# Side-chain substitutions in a minibinder against UBC12

The target is the NEDD8-conjugating enzyme UBC12 from a fungus of uncertain classification, and the binder is a 66-residue helical miniprotein. All structures and outcomes here are computed; none is measured.

Target sequence: MRKIWDKKKNDAEAQKSQPRESPAKIRLQKDLGELETYDDTEIVTSPQNIMEFSVIYRPQEGYYKHGEFKFQFSVNQNYPHEAPKVRCLQTIYHPNIDTEGHICLNILREDWKPVLNIQAVLFGLRLLFQVPNPDDPLNKEAAHKLVENEPEFARMVTSSMRGRMIDSVKYDNVLVEPERYDHRY

Starting binder: QDKIAYIENFFDRARKRYSLTRRQRRVLFRFKRAFTDFFLYSSSFTLRQIRVLLREFLRQFERRIR

Structure prediction before any mutation:
Amino acid sequence: MRKIWDKKKNDAEAQKSQPRESPAKIRLQKDLGELETYDDTEIVTSPQNIMEFSVIYRPQEGYYKHGEFKFQFSVNQNYPHEAPKVRCLQTIYHPNIDTEGHICLNILREDWKPVLNIQAVLFGLRLLFQVPNPDDPLNKEAAHKLVENEPEFARMVTSSMRGRMIDSVKYDNVLVEPERYDHRY
Amino acid sequence: QDKIAYIENFFDRARKRYSLTRRQRRVLFRFKRAFTDFFLYSSSFTLRQIRVLLREFLRQFERRIR
Repeated sequence: MRKIWDKKKNDAEAQKSQPRESPAKIRLQKDLGELETYDDTEIVTSPQNIMEFSVIYRPQEGYYKHGEFKFQFSVNQNYPHEAPKVRCLQTIYHPNIDTEGHICLNILREDWKPVLNIQAVLFGLRLLFQVPNPDDPLNKEAAHKLVENEPEFARMVTSSMRGRMIDSVKYDNVLVEPERYDHRY
Repeated sequence: QDKIAYIENFFDRARKRYSLTRRQRRVLFRFKRAFTDFFLYSSSFTLRQIRVLLREFLRQFERRIR
């Protein structure tokens, strides 16, 4: 049962003989391995390229409750000295996310520090959905509505999540299935 | 300062409230570090807003340690 010393030694040497793994990839692997996800959050990786992965978030409270939101993470070779690039894959109605999926979140830009990691970005995304920020908008109409007419903002969010067209923008249906659909047929 | 002290007290109480395994203590520590760094450097969120995140974490952590 003690074949292990020589195998561990060989595995370590094989790892050392593959110098093509970049520091960014090594740090990302560490960050993903240490990630503590909530039950409403799923990480979808590709074995072909871990530097590109998706996050699925299902808000349990607030305006976006019952939605399922998908974000593409693109990590470049300067990680963690540069933040991940993060884009919403759906067209949604949100003050801080434009209809092309660009996200205004300070921790992804001017507040980013190399000590931060993927977990920190997930905290930021979660908070954007729990507490949309009208003071730093990418969607000024949505931010304005939130400030001036919160009940109408809430109706606009609900309508957009059903996949309606609002002001010539077609939103994606992002609703998770109703609870009665949860059981297998 | 006050925000950091709040976070330290929150996680200290959580750690002491349960009989945690070594693995569970490591989970709590990693989450605390990531959360503290996020809050320290994020300019967009107040302590009140961040308390929602902490309460949701605690609820889910408690389910995992049962």

The site centers on a target helix bearing A120, F123, R126 and L127. On one side lie N106, I107 and D111, and on the other an acidic loop containing E36, Y38, D39 and D40. The binder presents its second and third helices and their connecting loop. Each variant is compared with the working design, the best so far. Substituted residues belong to the binder, and their contact partners to the target.

## F35I + S42V

In the starting binder, F35 rests on target F123 and loop residue S42 grazes D111. Substituting both is predicted to boost binding, and this variant becomes the working design. I35 keeps the F123 contact, while V42 reaches I107 and L116. Added nonpolar packing is a plausible cause, although neither substitution is tested alone.

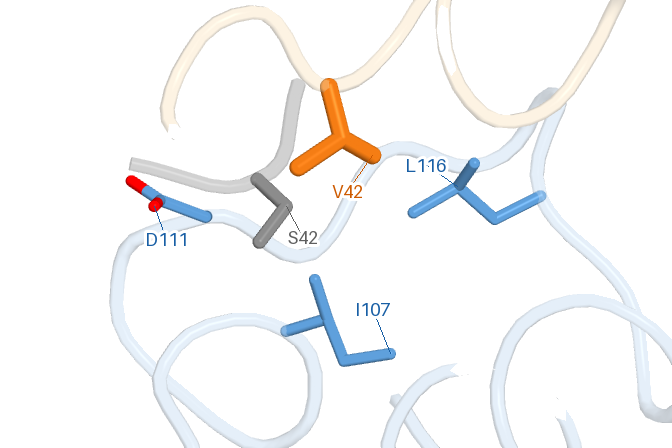
S42V beside target I107, D111 and L116, with the old side chain in gray, the new in orange and target residues in blue. Each close-up shows one of several predicted models, with close polar atoms joined by dashes; the text goes by what most predictions agree on, which may be fewer bonds.

## F31D + Q60L

Binder F31 lies against target Y38 and F123, while binder Q60 touches Y38 and hydrogen-bonds to D40 and the loop backbone. The variant scores far below the working design. D31 hydrogen-bonds to Y38 but brings negative charge near E36, and L60 offers only packing. Both probably suit the acidic loop poorly.

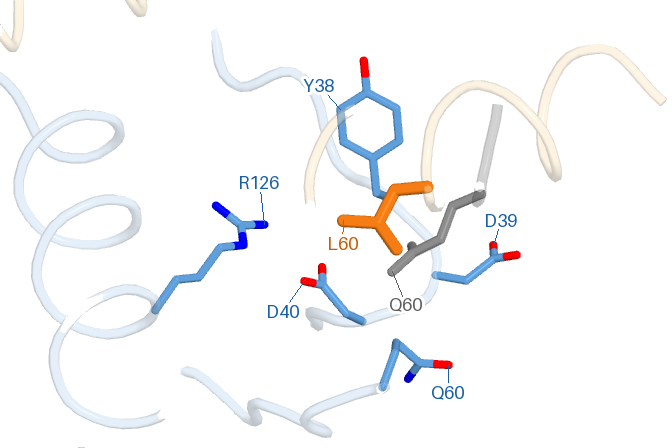
Q60L with target Y38, D39 and D40.

## R30Y + F38Y

R30 forms a salt bridge with target E36, and F38 sits on A120 and F123. Predicted binding is reduced. Y30 hardly reaches E36. The tyrosine at 38 touches more of the target, adding I107, G124 and L127, but its hydroxyl may be unwelcome on this nonpolar surface.

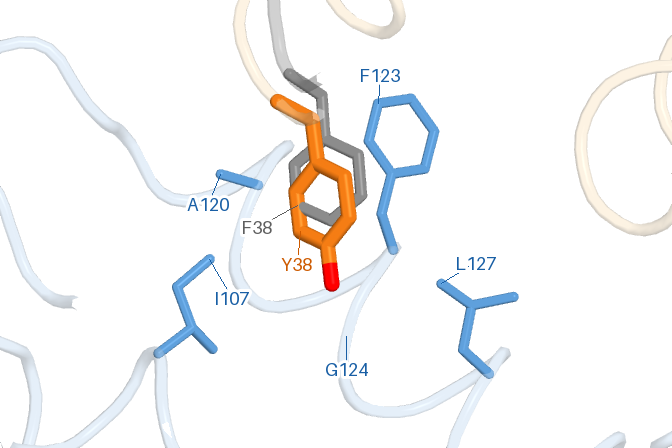
F38Y with target I107, A120, F123 and L127.

## F45K + Q60I

F45 covers target I107 and L127, and binder Q60 hydrogen-bonds to the acidic loop. This pair is expected to hurt considerably. K45 retains only L127 and I60 only Y38, suggesting costs from both lost packing and lost hydrogen bonds.

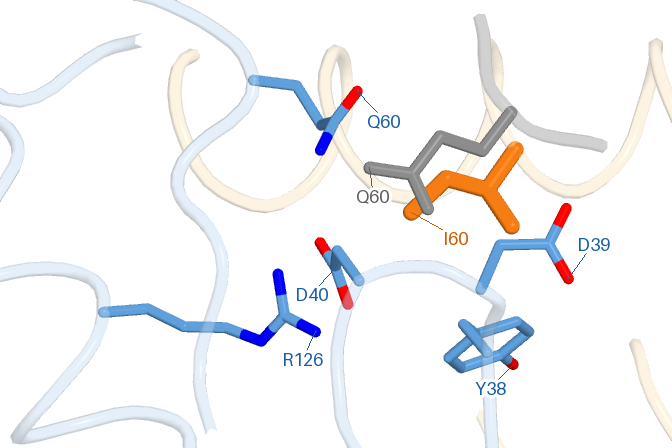
Q60I with target Y38, D39 and D40.

## V27F + F45T + Q49M

V27 skims target E36, F45 spans I107 and L127, and Q49 meets L127. The variant scores below the working design. F27 and M49 reproduce the old contacts, but T45 makes no stable contact, so losing the ring at 45 is the likeliest explanation.

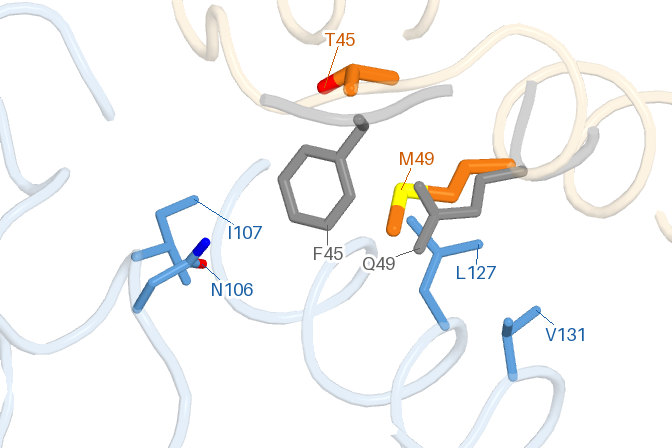
Q49M and F45T with target I107, L127 and V131.

## R30M + L53W

R30 pairs with target E36, while L53 nestles among F123, R126 and L127 and makes a backbone hydrogen bond with Y38. Predicted binding is sharply reduced. The model cannot place this variant reliably, so its contacts are unknown; tryptophan may be too bulky here.

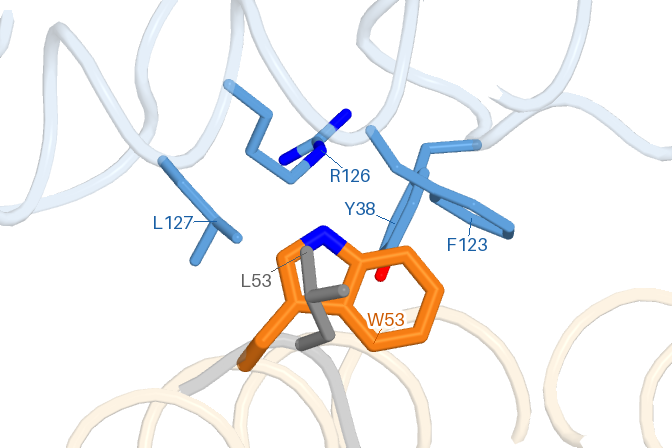
L53W, with the variant laid onto the earlier design's pose, near target Y38, F123, R126 and L127.

## F38L + Q49M + Q60F

Binder F38 contacts target A120 and F123, Q49 contacts L127, and Q60 bonds to the acidic loop. Together the substitutions are predicted to diminish binding. M49 still meets L127, but L38 loses A120, and F60 lies on Y38 and D39 without hydrogen bonding. Either loss could contribute.

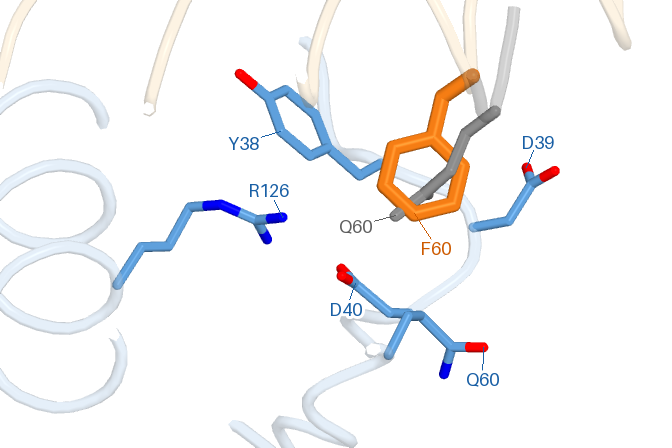
Q60F with target Y38, D39 and D40.

## F38H + R48K + E56D

F38 rests on target A120 and F123, R48 brushes V131, and E56 forms a salt bridge with R126 while touching Q130. The result scores well below the working design. H38 and K48 keep similar contacts, and D56 retains the bridge but leaves Q130 for Y38. Histidine may be too polar for its surroundings.

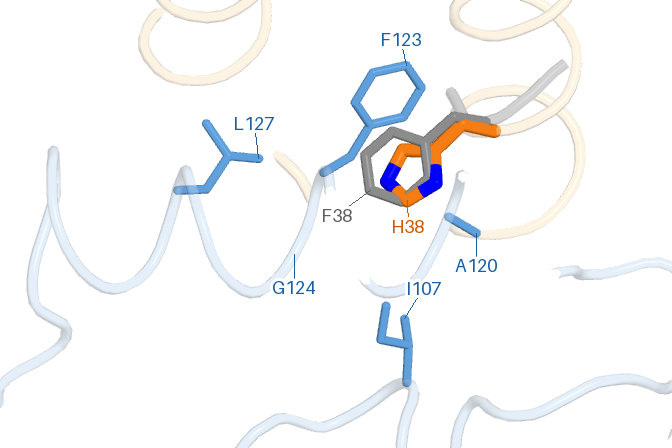
F38H with target A120, F123 and L127.

## L53V + R59K

L53 fits against target F123, R126 and L127, and R59 pairs with E61. Though conservative, these substitutions are expected to hurt badly. K59 preserves the salt bridge, whereas the shorter V53 no longer reaches R126, which suggests that leucine's length matters.

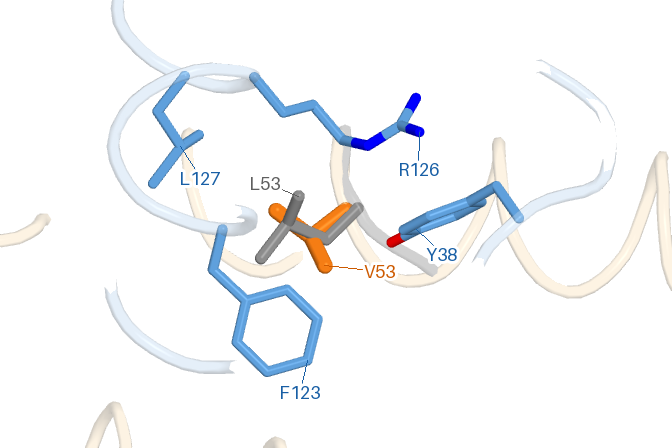
L53V with target F123, R126 and L127.

## F31L + V52F

F31 lies on target Y38 and F123, and V52 on L127 and Q130. Predicted binding falls steeply. L31 keeps both partners, perhaps covering them less fully than a ring does. F52 trades its partners for V131, possibly because it is too large for valine's place.

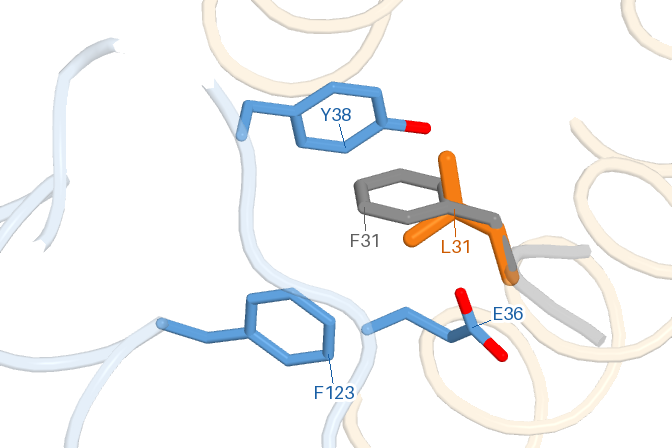
F31L with target E36, Y38 and F123.

## F38H + R59G

F38 sits against target A120 and F123, and R59 is bridged to E61. This combination is predicted to diminish binding greatly. H38 keeps its neighbors, but glycine removes the bridge and may weaken the helix. Both F38H variants also lose the contact between binder F45 and target I107, hinting at a shared local disturbance.

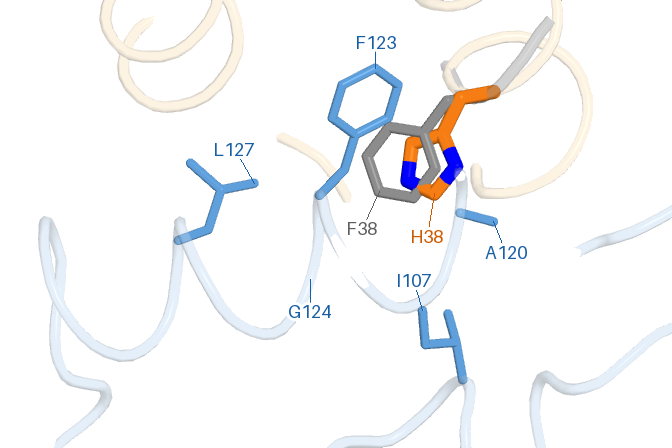
F38H with target I107, A120 and F123.

## Q49L + E56N

Q49 touches target L127, while E56 pairs with R126 despite lying near the like-charged E61. Predicted binding is reduced. L49 adds V131, but neutral N56 gives up the salt bridge, which apparently matters more than relieving any repulsion.

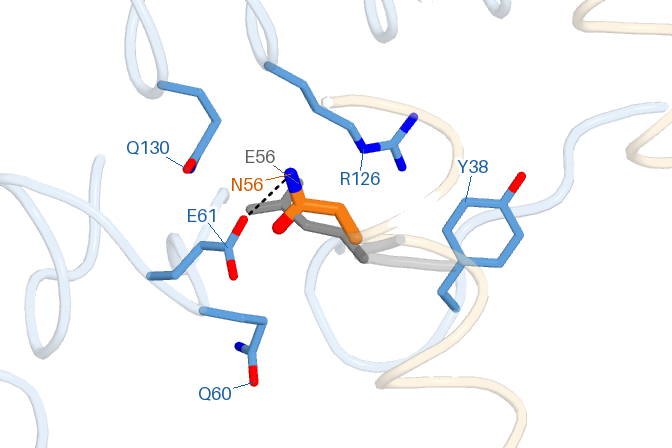
E56N with target E61, R126 and Q130.

## R17K + A34V + F45Y

R17, in the first helix, has no lasting target contact; A34 touches target F123, and F45 covers I107 and L127. Predicted binding is improved, and all three substitutions enter the working design. K17 stays off the interface, V34 extends to E36 and Q119, and Y45 keeps the ring's packing while hydrogen-bonding to N106. The latter two probably share the gain. Binder Q60 loses its bonds to D40, so these seem dispensable.

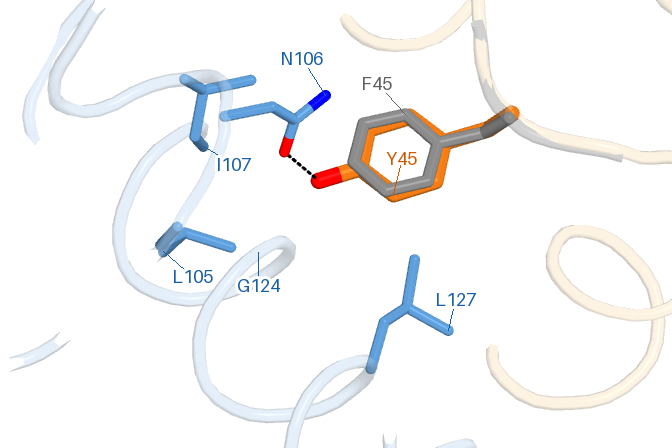
F45Y with target N106, I107 and L127.

## I35M + E56G + R59K

I35 meets target F123, E56 bridges to R126 and touches Y38, E61 and Q130, and R59 pairs with E61. The variant scores below the new working design. M35 adds Y38 and K59 keeps its bridge, but G56 loses all steady contact, making it the most probable cause.

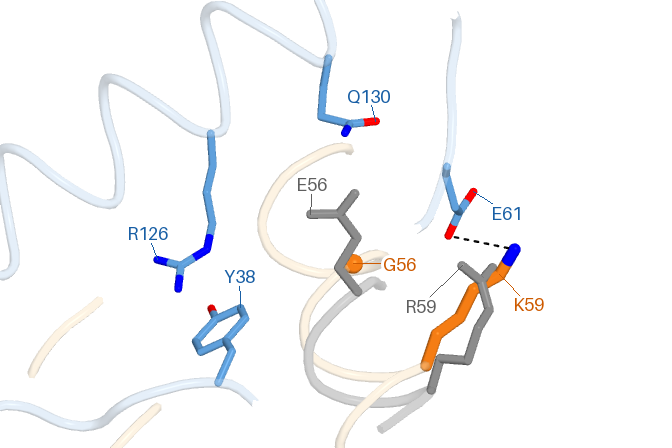
E56G and R59K with target E61, R126 and Q130.

## F38I + S44N + L53R

F38 and L53 both press on target F123, and S44 hydrogen-bonds to N106 and D111. A large drop in binding is predicted. No trustworthy arrangement of the complex emerges, so any explanation is tentative, but arginine at 53 would put positive charge beside R126 and nonpolar side chains.

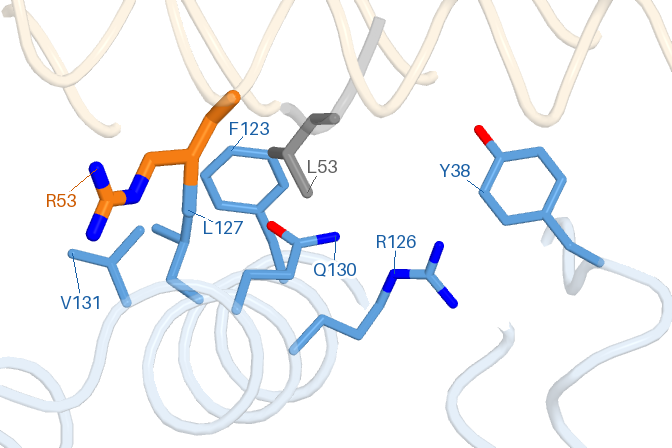
L53R with target F123, R126 and L127.

## F57Y + R64L

F57 leans on target Y38, and R64 forms a salt bridge with D39. Predicted binding is essentially unchanged, and the working design stays. Y57 keeps its contact. L64 leaves the target, but binder R63 takes over the bridge, which may compensate.

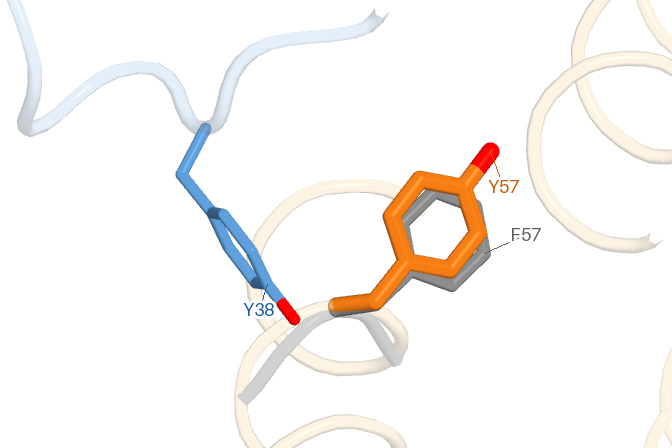
F57Y with target Y38.

## F38V + S44N + E56K

F38 covers target A120 and F123, S44 bonds to N106 and D111, and E56 pairs with R126. These changes are expected to hurt severely. V38 loses F123, N44 scarcely reaches N106, and K56 switches its salt bridge to E61. The new pairing apparently cannot offset the combined losses.

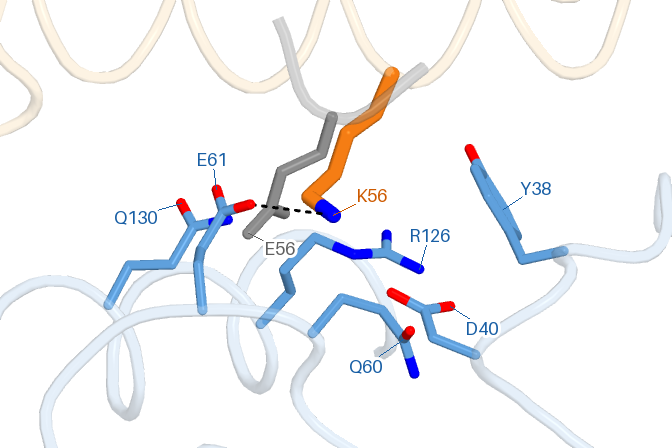
E56K with target E61, R126 and Q130.

## F31M + S44N + R48K

F31 spans target E36, Y38 and F123, S44 bonds to N106 and D111, and R48 grazes V131. The substitutions are predicted to diminish binding. M31 abandons both aromatic partners, touching E36 and Q119 instead; N44 loses the hydrogen bonds, and K48 has no stable contact. The first two changes are the likelier causes.

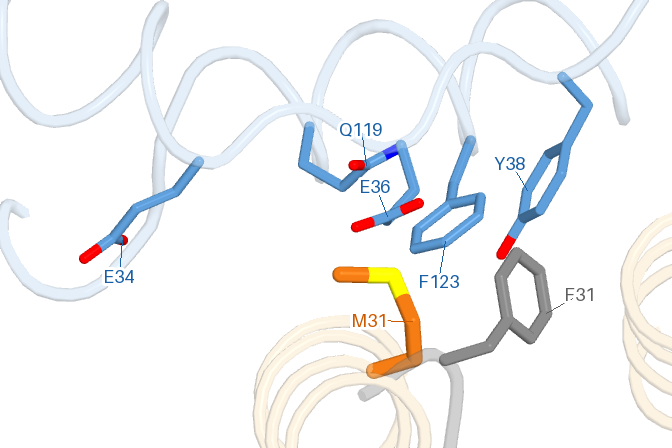
F31M with target E36, Y38, Q119 and F123.

## The final design and the target's preferences

The best design carries R17K + A34V + F35I + S42V + F45Y. It scores far above the starting binder, and its interface is confidently predicted.

Final binder: QDKIAYIENFFDRARKKYSLTRRQRRVLFRFKRVITDFFLYVSSYTLRQIRVLLREFLRQFERRIR

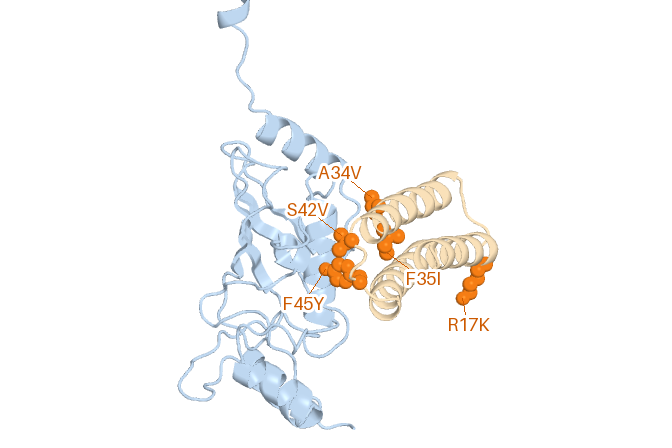
The final complex, with the target in pale blue, the binder in pale orange and side chains that differ from the start as orange spheres.

Because substitutions always come in groups, preferences at single positions are inferences. The predictions favor a closely fitted nonpolar core around target F123 and L127: phenylalanine at binder positions 31 and 38, leucine at 53, and compact branched side chains at 34, 35 and 52. In the binder loop, they favor valine at 42 against target I107 and L116, serine at 44 for N106 and D111, and a ring at 45, with tyrosine able to bond to N106.

Around this core, they favor complementary polar residues: binder R30 opposite target E36, E56 opposite R126, R59 opposite E61, and glutamine at 60 along the acidic loop. Binder positions 57 and 64 appear more tolerant. The changes to avoid are resizing or adding polarity to the core at 31, 38 and 53, removing the ring at 45, making 60 nonpolar, and giving up the salt bridge to target R126.